The target is a DUF488 domain-containing protein from Nitrospirota.

Target sequence: MRLITRSFDNIPPEDQGYTVYAISTTKPQRYRDVTILWLFVPTYDAQIEYNKTKDSNKLNERMITILKHRASAIEDWVKSNSNAKICLVCWENLASCHRKLVADAIREAGEKAGVSVIVDIG

Starting minibinder: NEKEMFESMDKLGMKMYEVAQSENPEEDAKKLKEQGIDLEVKEMMGKYPKKAKKYFKKQGKPFEKIIEVLLQ

Modelled complex:
Amino acid sequence: MRLITRSFDNIPPEDQGYTVYAISTTKPQRYRDVTILWLFVPTYDAQIEYNKTKDSNKLNERMITILKHRASAIEDWVKSNSNAKICLVCWENLASCHRKLVADAIREAGEKAGVSVIVDIG
Amino acid sequence: NEKEMFESMDKLGMKMYEVAQSENPEEDAKKLKEQGIDLEVKEMMGKYPKKAKKYFKKQGKPFEKIIEVLLQ
Repeated sequence: MRLITRSFDNIPPEDQGYTVYAISTTKPQRYRDVTILWLFVPTYDAQIEYNKTKDSNKLNERMITILKHRASAIEDWVKSNSNAKICLVCWENLASCHRKLVADAIREAGEKAGVSVIVDIG
Repeated sequence: NEKEMFESMDKLGMKMYEVAQSENPEEDAKKLKEQGIDLEVKEMMGKYPKKAKKYFKKQGKPFEKIIEVLLQ
């Protein structure tokens, strides 16, 4: 698997062959047709908590727990996509975007499943 | 219009995925049927069969299992 993470402003050109998924609950209007991959989106209650507090550190703590609970589903997803080129996108601000945590969870799942995962976090 | 289609898919996707990740996915999927979510899924599949099928497949096995329960 070749995995990259990017912001919505840095989606690679189509001819590079990446399948693009959003991992946020919202998308820019120009990217409304980008599929949200809900496996990597924070739970509804975590989103509501962040909207009230604006505490990015607390959202990241919640996301670590969320990804651990989803570990089996992530491993299945990695096995099903073992030969894929995938771009995960969220909003530009990396501090309010969990894409690094998601990339780390995918790498960890690949190690457990015996799937080579090449990761480029951007 | 196309904007409404993507918004509907994202709204349904969020609800179904919350159920797929719950402690009792099959029981919670039955609650979604009681709320009429199965009818919303069927309507979307009728209007946009190719896009809906691709959307469900891309979400993975836990999500596809919820779709199977909803459409029983």

All structures and binding effects described here are computed predictions, not experimental findings.

The first trial makes D10L in the binder's helix 1, where Asp10 forms a salt bridge with the target's Lys27 and rests against Ile36. My read is a large loss in predicted affinity. The model cannot place the variant reliably, perhaps because the starting design depends on a charge pair that leucine cannot make. The starting design remains the parent.

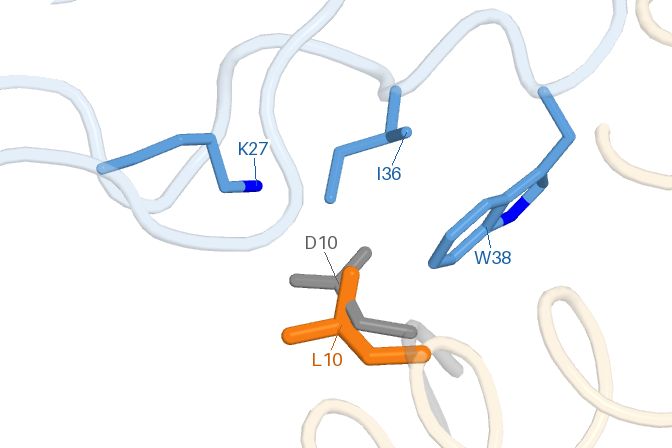
D10L near the target's Lys27, Ile36 and Trp38, with the old side chain gray, the new one orange and target residues blue. Here and below, any dashes link polar atoms that lie close in one sampled model; the discussion ignores those that don't recur across predictions.

Trial 2 makes E18L in helix 1, where Glu18 only grazes the target's Tyr44. In this binder, the change leaves predicted binding about the same. Leucine settles against Tyr44 and binder Lys61 reaches the target's Asp76, while binder Lys58 leaves the target's Thr35. These shifts may cancel, and the parent stays.

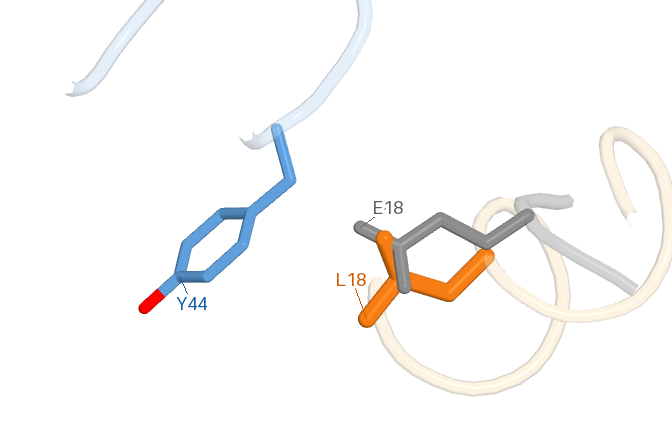
E18L beside the target's Tyr44.

Trial 3 makes Y55L in helix 4. Tyr55 lies against the target's Thr35 and hydrogen bonds to Trp38. The model suggests that affinity ends up far lower, and the change is dropped. No dependable bound arrangement emerges, plausibly because leucine has neither tyrosine's reach nor its hydroxyl.

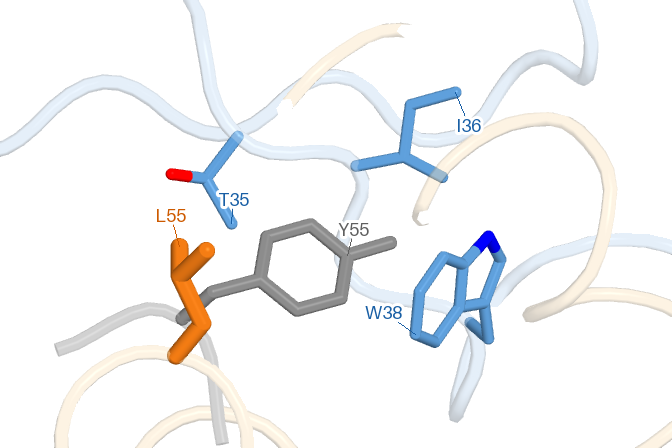
Y55L with the target's Thr35, Ile36 and Trp38.

Trial 4 combines E2K and D10L in helix 1, where Glu2 and Asp10 form salt bridges with the target's Arg32 and Lys27, respectively. Predicted affinity falls steeply, and both changes are discarded. The binding geometry is again uncertain. D10L alone does as much to this parent, so we learn little about E2K.

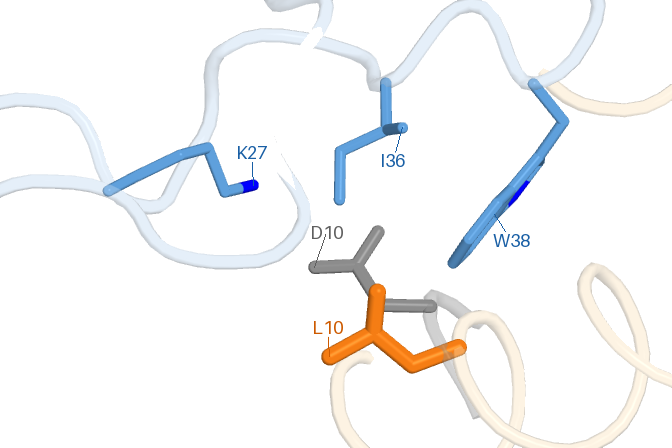
The D10L change of trial 4, near the target's Lys27, Ile36 and Trp38.

Trial 5 pairs E2P with K3E at the start of helix 1. Glu2 has its salt bridge to the target's Arg32, and Lys3 touches the target's Gln29. I read this as probably no real difference in predicted affinity, so the parent stands. Pro2 makes no lasting contact and Glu3 just brushes Gln29 and Arg32, suggesting that this tip of the helix contributes little.

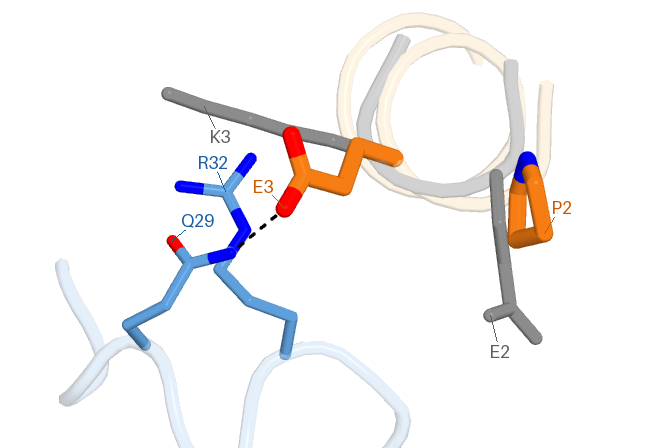
E2P and K3E near the target's Gln29 and Arg32.

Trial 6 makes F6W in helix 1, where Phe6 lies against the target's Arg32 and Asp33. Here the change is not expected to alter binding much, and it is not kept. Tryptophan covers the same residues, though binder Gln21 loses touch with the target's Arg70. Either aromatic ring seems to serve.

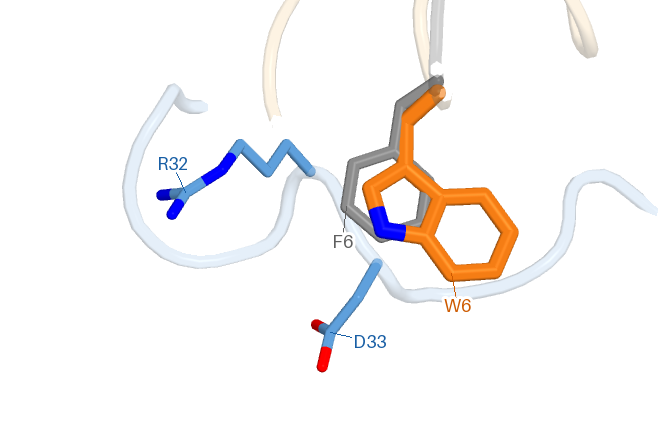
F6W against the target's Arg32 and Asp33.

Trial 7 makes K58Q in helix 4, where Lys58 touches the target's Tyr21 and Thr35. The model suggests higher affinity, and this variant becomes the parent. Gln58 stays against Tyr21, while binder Gln21 gains a hydrogen bond to the target's Arg70 and binder Gln59 meets the target's Leu37. A shorter, neutral side chain may let the whole binder seat better.

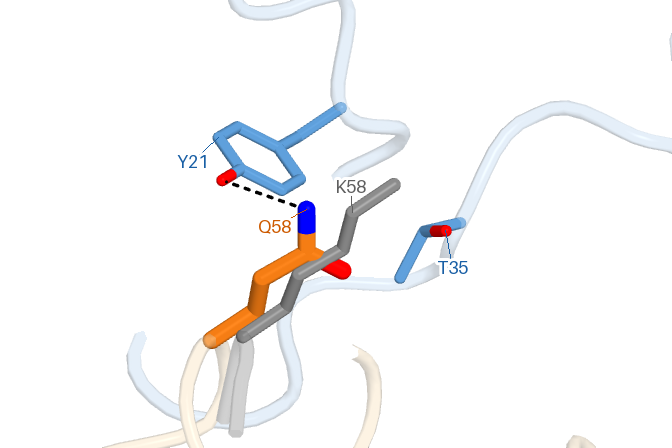
K58Q beside the target's Tyr21 and Thr35.

Trial 8 combines Y17M in helix 1 with Q59F in helix 4. Tyr17 contacts the target's Trp38 and Leu39, while Gln59 hydrogen bonds to the backbone of Ile36 and Trp38 and touches Leu37. With these changes, computed affinity drops sharply, and neither is kept. The model finds no convincing complex. Phenylalanine cannot replace the amide's hydrogen bonds, but this trial cannot separate the two changes.

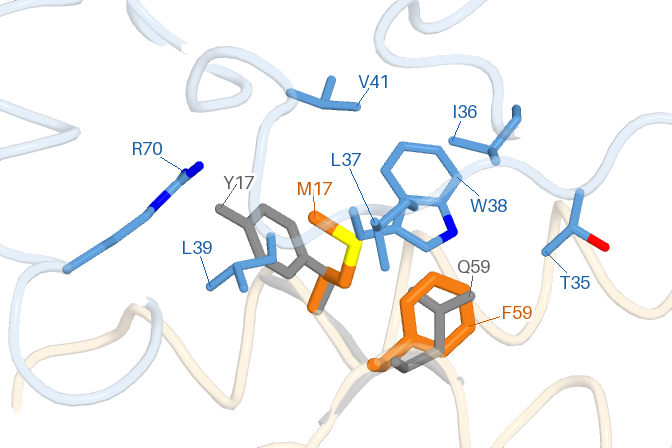
Y17M and Q59F laid onto the parent's pose, with target residues including Ile36, Leu37, Trp38 and Leu39.

Trial 9 combines Q21D in helix 1 with P62D in helix 5. Gln21 touches and hydrogen bonds to the target's Arg70, and Pro62 rests on the target's Ala73. My read is a large gain in predicted affinity, and the pair enters the parent. Asp21 forms a salt bridge with Arg70 and a backbone hydrogen bond with the target's His69, while Asp62 only skims Ala73. Pairing an acid with arginine is an appealing explanation, though neither change is tested alone.

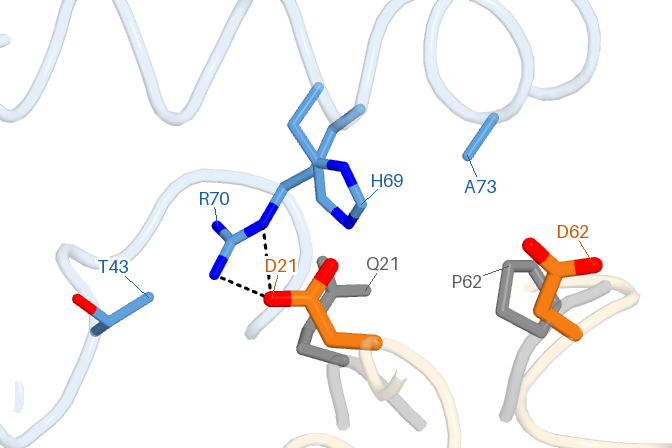
Q21D and P62D near the target's His69, Arg70 and Ala73.

Trial 10 makes M14R in helix 1, where Met14 sits against the target's Trp38. In this binder, the change reduces predicted binding and is rejected. Arginine still touches Trp38 and also reaches Tyr44, so lost contacts do not explain the result. Its charge may be costly beside these rings.

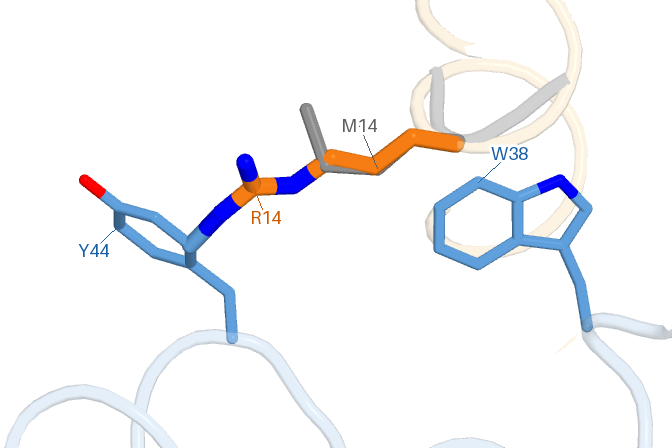
M14R with the target's Trp38 and Tyr44.

Trial 11 combines G13A in helix 1 with Q59R in helix 4. Gly13 is just within reach of the target's Trp38, and Gln59 bonds to the backbone of Ile36 and Trp38. The model suggests far lower affinity, so the parent stays. The variant has no well-defined placement. Alanine might crowd Trp38, or arginine might fit the backbone poorly.

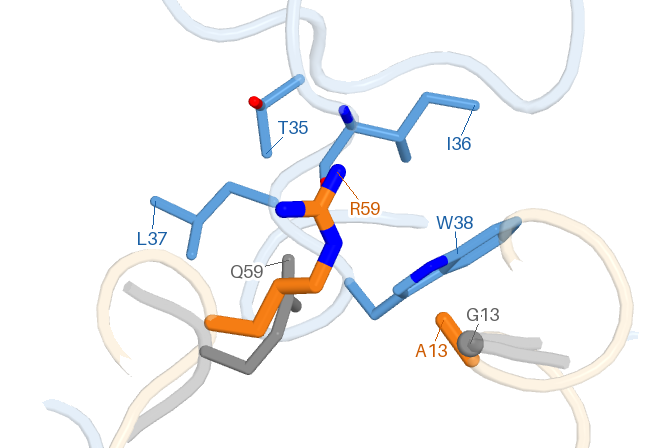
G13A and Q59R laid onto the parent's pose, with the target's Thr35, Ile36, Leu37 and Trp38.

Trial 12 makes F6L, replacing the helix 1 ring that covers the target's Arg32 and Asp33. Predicted affinity falls a long way, and Phe6 is retained. Leucine touches only Asp33, and binder Gln58 loses a hydrogen bond it makes to the target's Thr35 in this parent. Since tryptophan was tolerated, the site probably wants a flat aromatic face against the arginine.

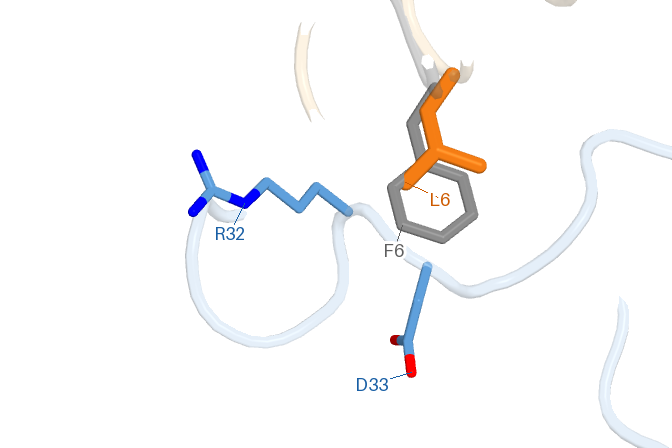
F6L beside the target's Arg32 and Asp33.

Trial 13 makes Y17M alone. In this parent, Tyr17 contacts the target's Trp38, Leu39 and Arg70. I read this as a probable gain in computed affinity, and the variant becomes the parent. Met17 keeps Trp38 and Arg70 but gives up Leu39, and binder Gln58 loses its bond to Thr35. Meanwhile, binder Asp21 closes against the target's His69 and binder Phe63 against Trp38, so a slimmer side chain may allow a snugger fit. This casts suspicion on Q59F in trial 8, although the parent there was different.

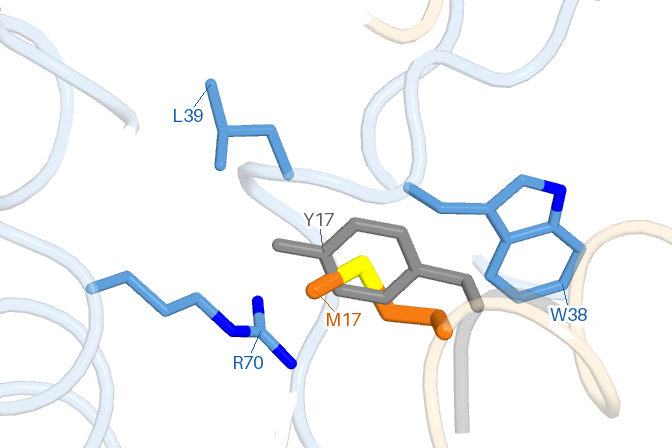
Y17M among the target's Trp38, Leu39 and Arg70.

Trial 14 makes D21E. Asp21 has a salt bridge to the target's Arg70, and both touches His69 and shares a backbone hydrogen bond with it. Here the change is predicted to weaken binding greatly, and it is dropped. Glutamate keeps the salt bridge but loses His69. Charge alone seems insufficient, with the extra methylene probably spoiling the spacing.

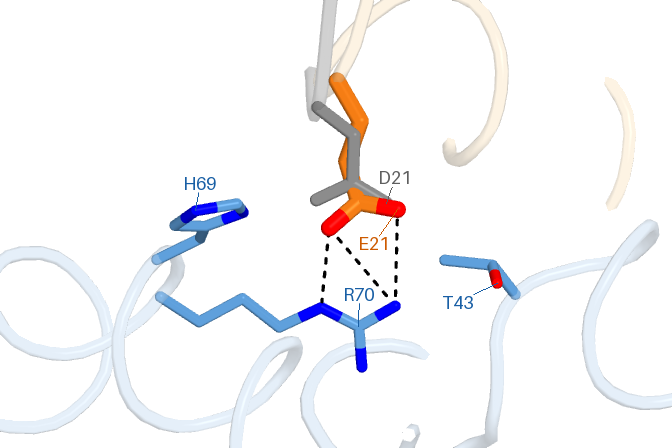
D21E near the target's Thr43, His69 and Arg70.

Trial 15 returns to D10L on the current parent, where Asp10 still pairs with the target's Lys27 and touches Ile36. The model suggests that affinity stays about where it was, and the change is not adopted. Leucine now lies against the target's Trp38, while binder Lys3 loses contact with the target's Arg32. Unlike the starting design, this parent may be anchored well enough elsewhere to trade the salt bridge for a hydrophobic contact.

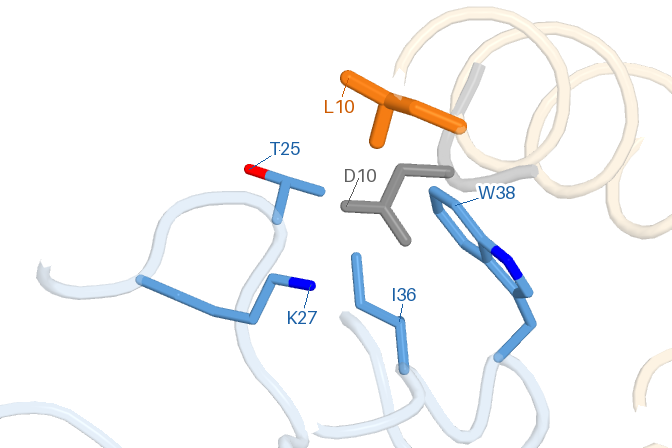
D10L among the target's Thr25, Lys27, Ile36 and Trp38.

Trial 16 makes E18K, reversing the charge of a helix 1 residue that hardly meets the target's Tyr44. Predicted affinity holds roughly steady, and the parent is unchanged. Lysine leans on Tyr44, as leucine did, so contact there appears to be worth little.

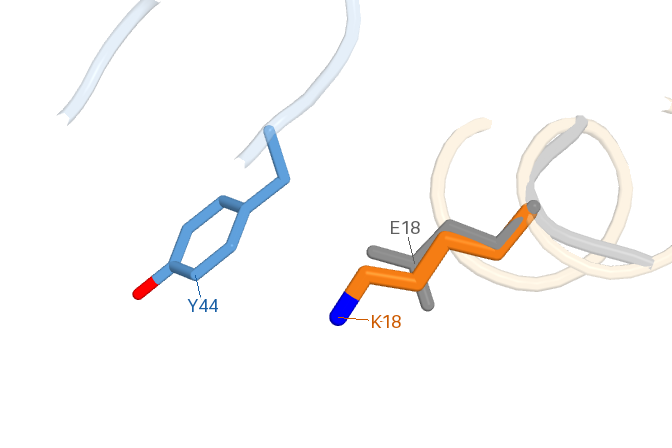
E18K beside the target's Tyr44.

Trial 17 makes F63L in helix 5, where Phe63 presses against the target's Trp38. My read is a large loss in predicted affinity, so Phe63 stays. Leucine holds no consistent contact with the target, probably because it is too short to reach the tryptophan. A new salt bridge from binder Lys61 to the target's Asp76 does not make up the difference.

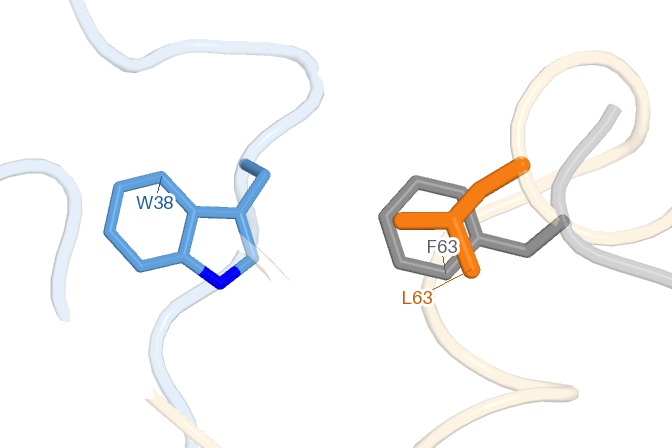
F63L near the target's Trp38.

Trial 18 makes D21F, replacing the aspartate that engages the target's His69 and Arg70. In this binder, the change lowers predicted binding and is discarded. Phenylalanine loses His69 and the salt bridge but spreads over the target's Leu39, Arg70 and Ala73. That packing may explain why it costs less than glutamate.

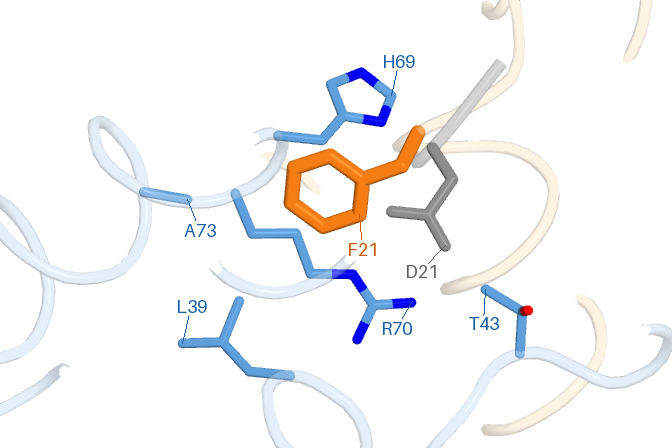
D21F among the target's Leu39, His69, Arg70 and Ala73.

Trial 19 makes M17Q in helix 1, where Met17 touches the target's Trp38 and Arg70. The model suggests essentially unchanged affinity, and the parent stays. Glutamine keeps both contacts, though binder Asp21 no longer nestles against the target's His69. A slim, flexible shape may matter more here than hydrophobicity.

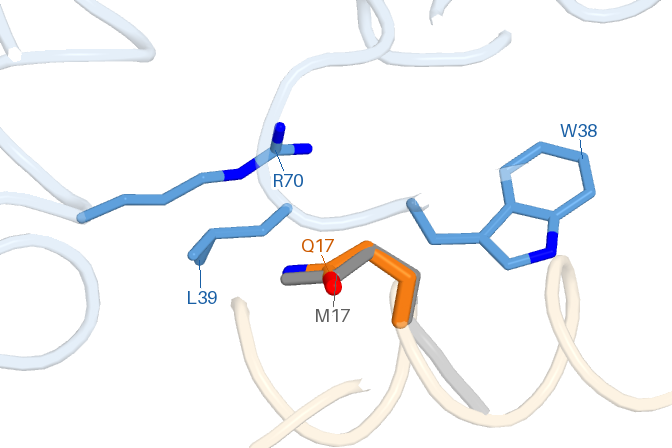
M17Q with the target's Trp38, Leu39 and Arg70.

The best design overall comes from trial 13 and carries Y17M, Q21D, K58Q and P62D. It has a confidently modelled interface and is predicted to bind far better than the starting design.

Final minibinder: NEKEMFESMDKLGMKMMEVADSENPEEDAKKLKEQGIDLEVKEMMGKYPKKAKKYFKQQGKDFEKIIEVLLQ

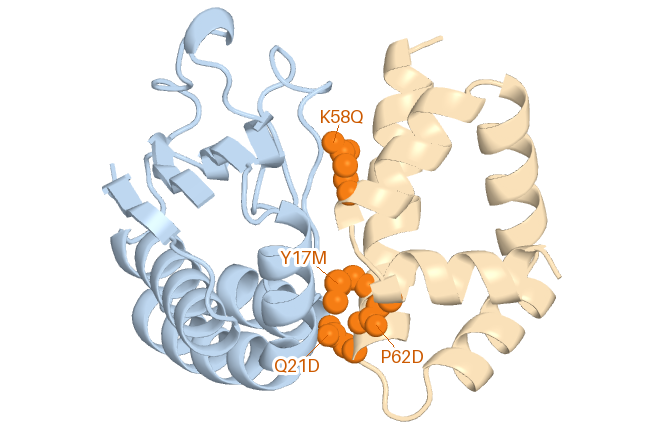
The whole final complex, with the target pale blue, the binder pale orange and side chains that differ from the start as orange spheres.

The predictions favor a binder that surrounds the target's Trp38 and grips the loop around it. Binder Met14 and Phe63 lie against the tryptophan, joined by a slim methionine or glutamine at position 17, and Tyr55 hydrogen bonds to it. Gln59 bonds to the loop's backbone and is best left alone, although its replacements are only tested alongside other changes.

Around this core, the model favors aspartate at binder position 21 for the target's His69 and Arg70, an aromatic ring at 6 for Arg32, and glutamine at 58 for Tyr21. Asp10, facing the target's Lys27, looks important in the starting design but replaceable in the improved one. Binder positions 2, 3 and 18 appear tolerant. The changes predicted to be worth avoiding are leucine in place of the rings at 6, 55 or 63, arginine at 14, and glutamate or phenylalanine at 21.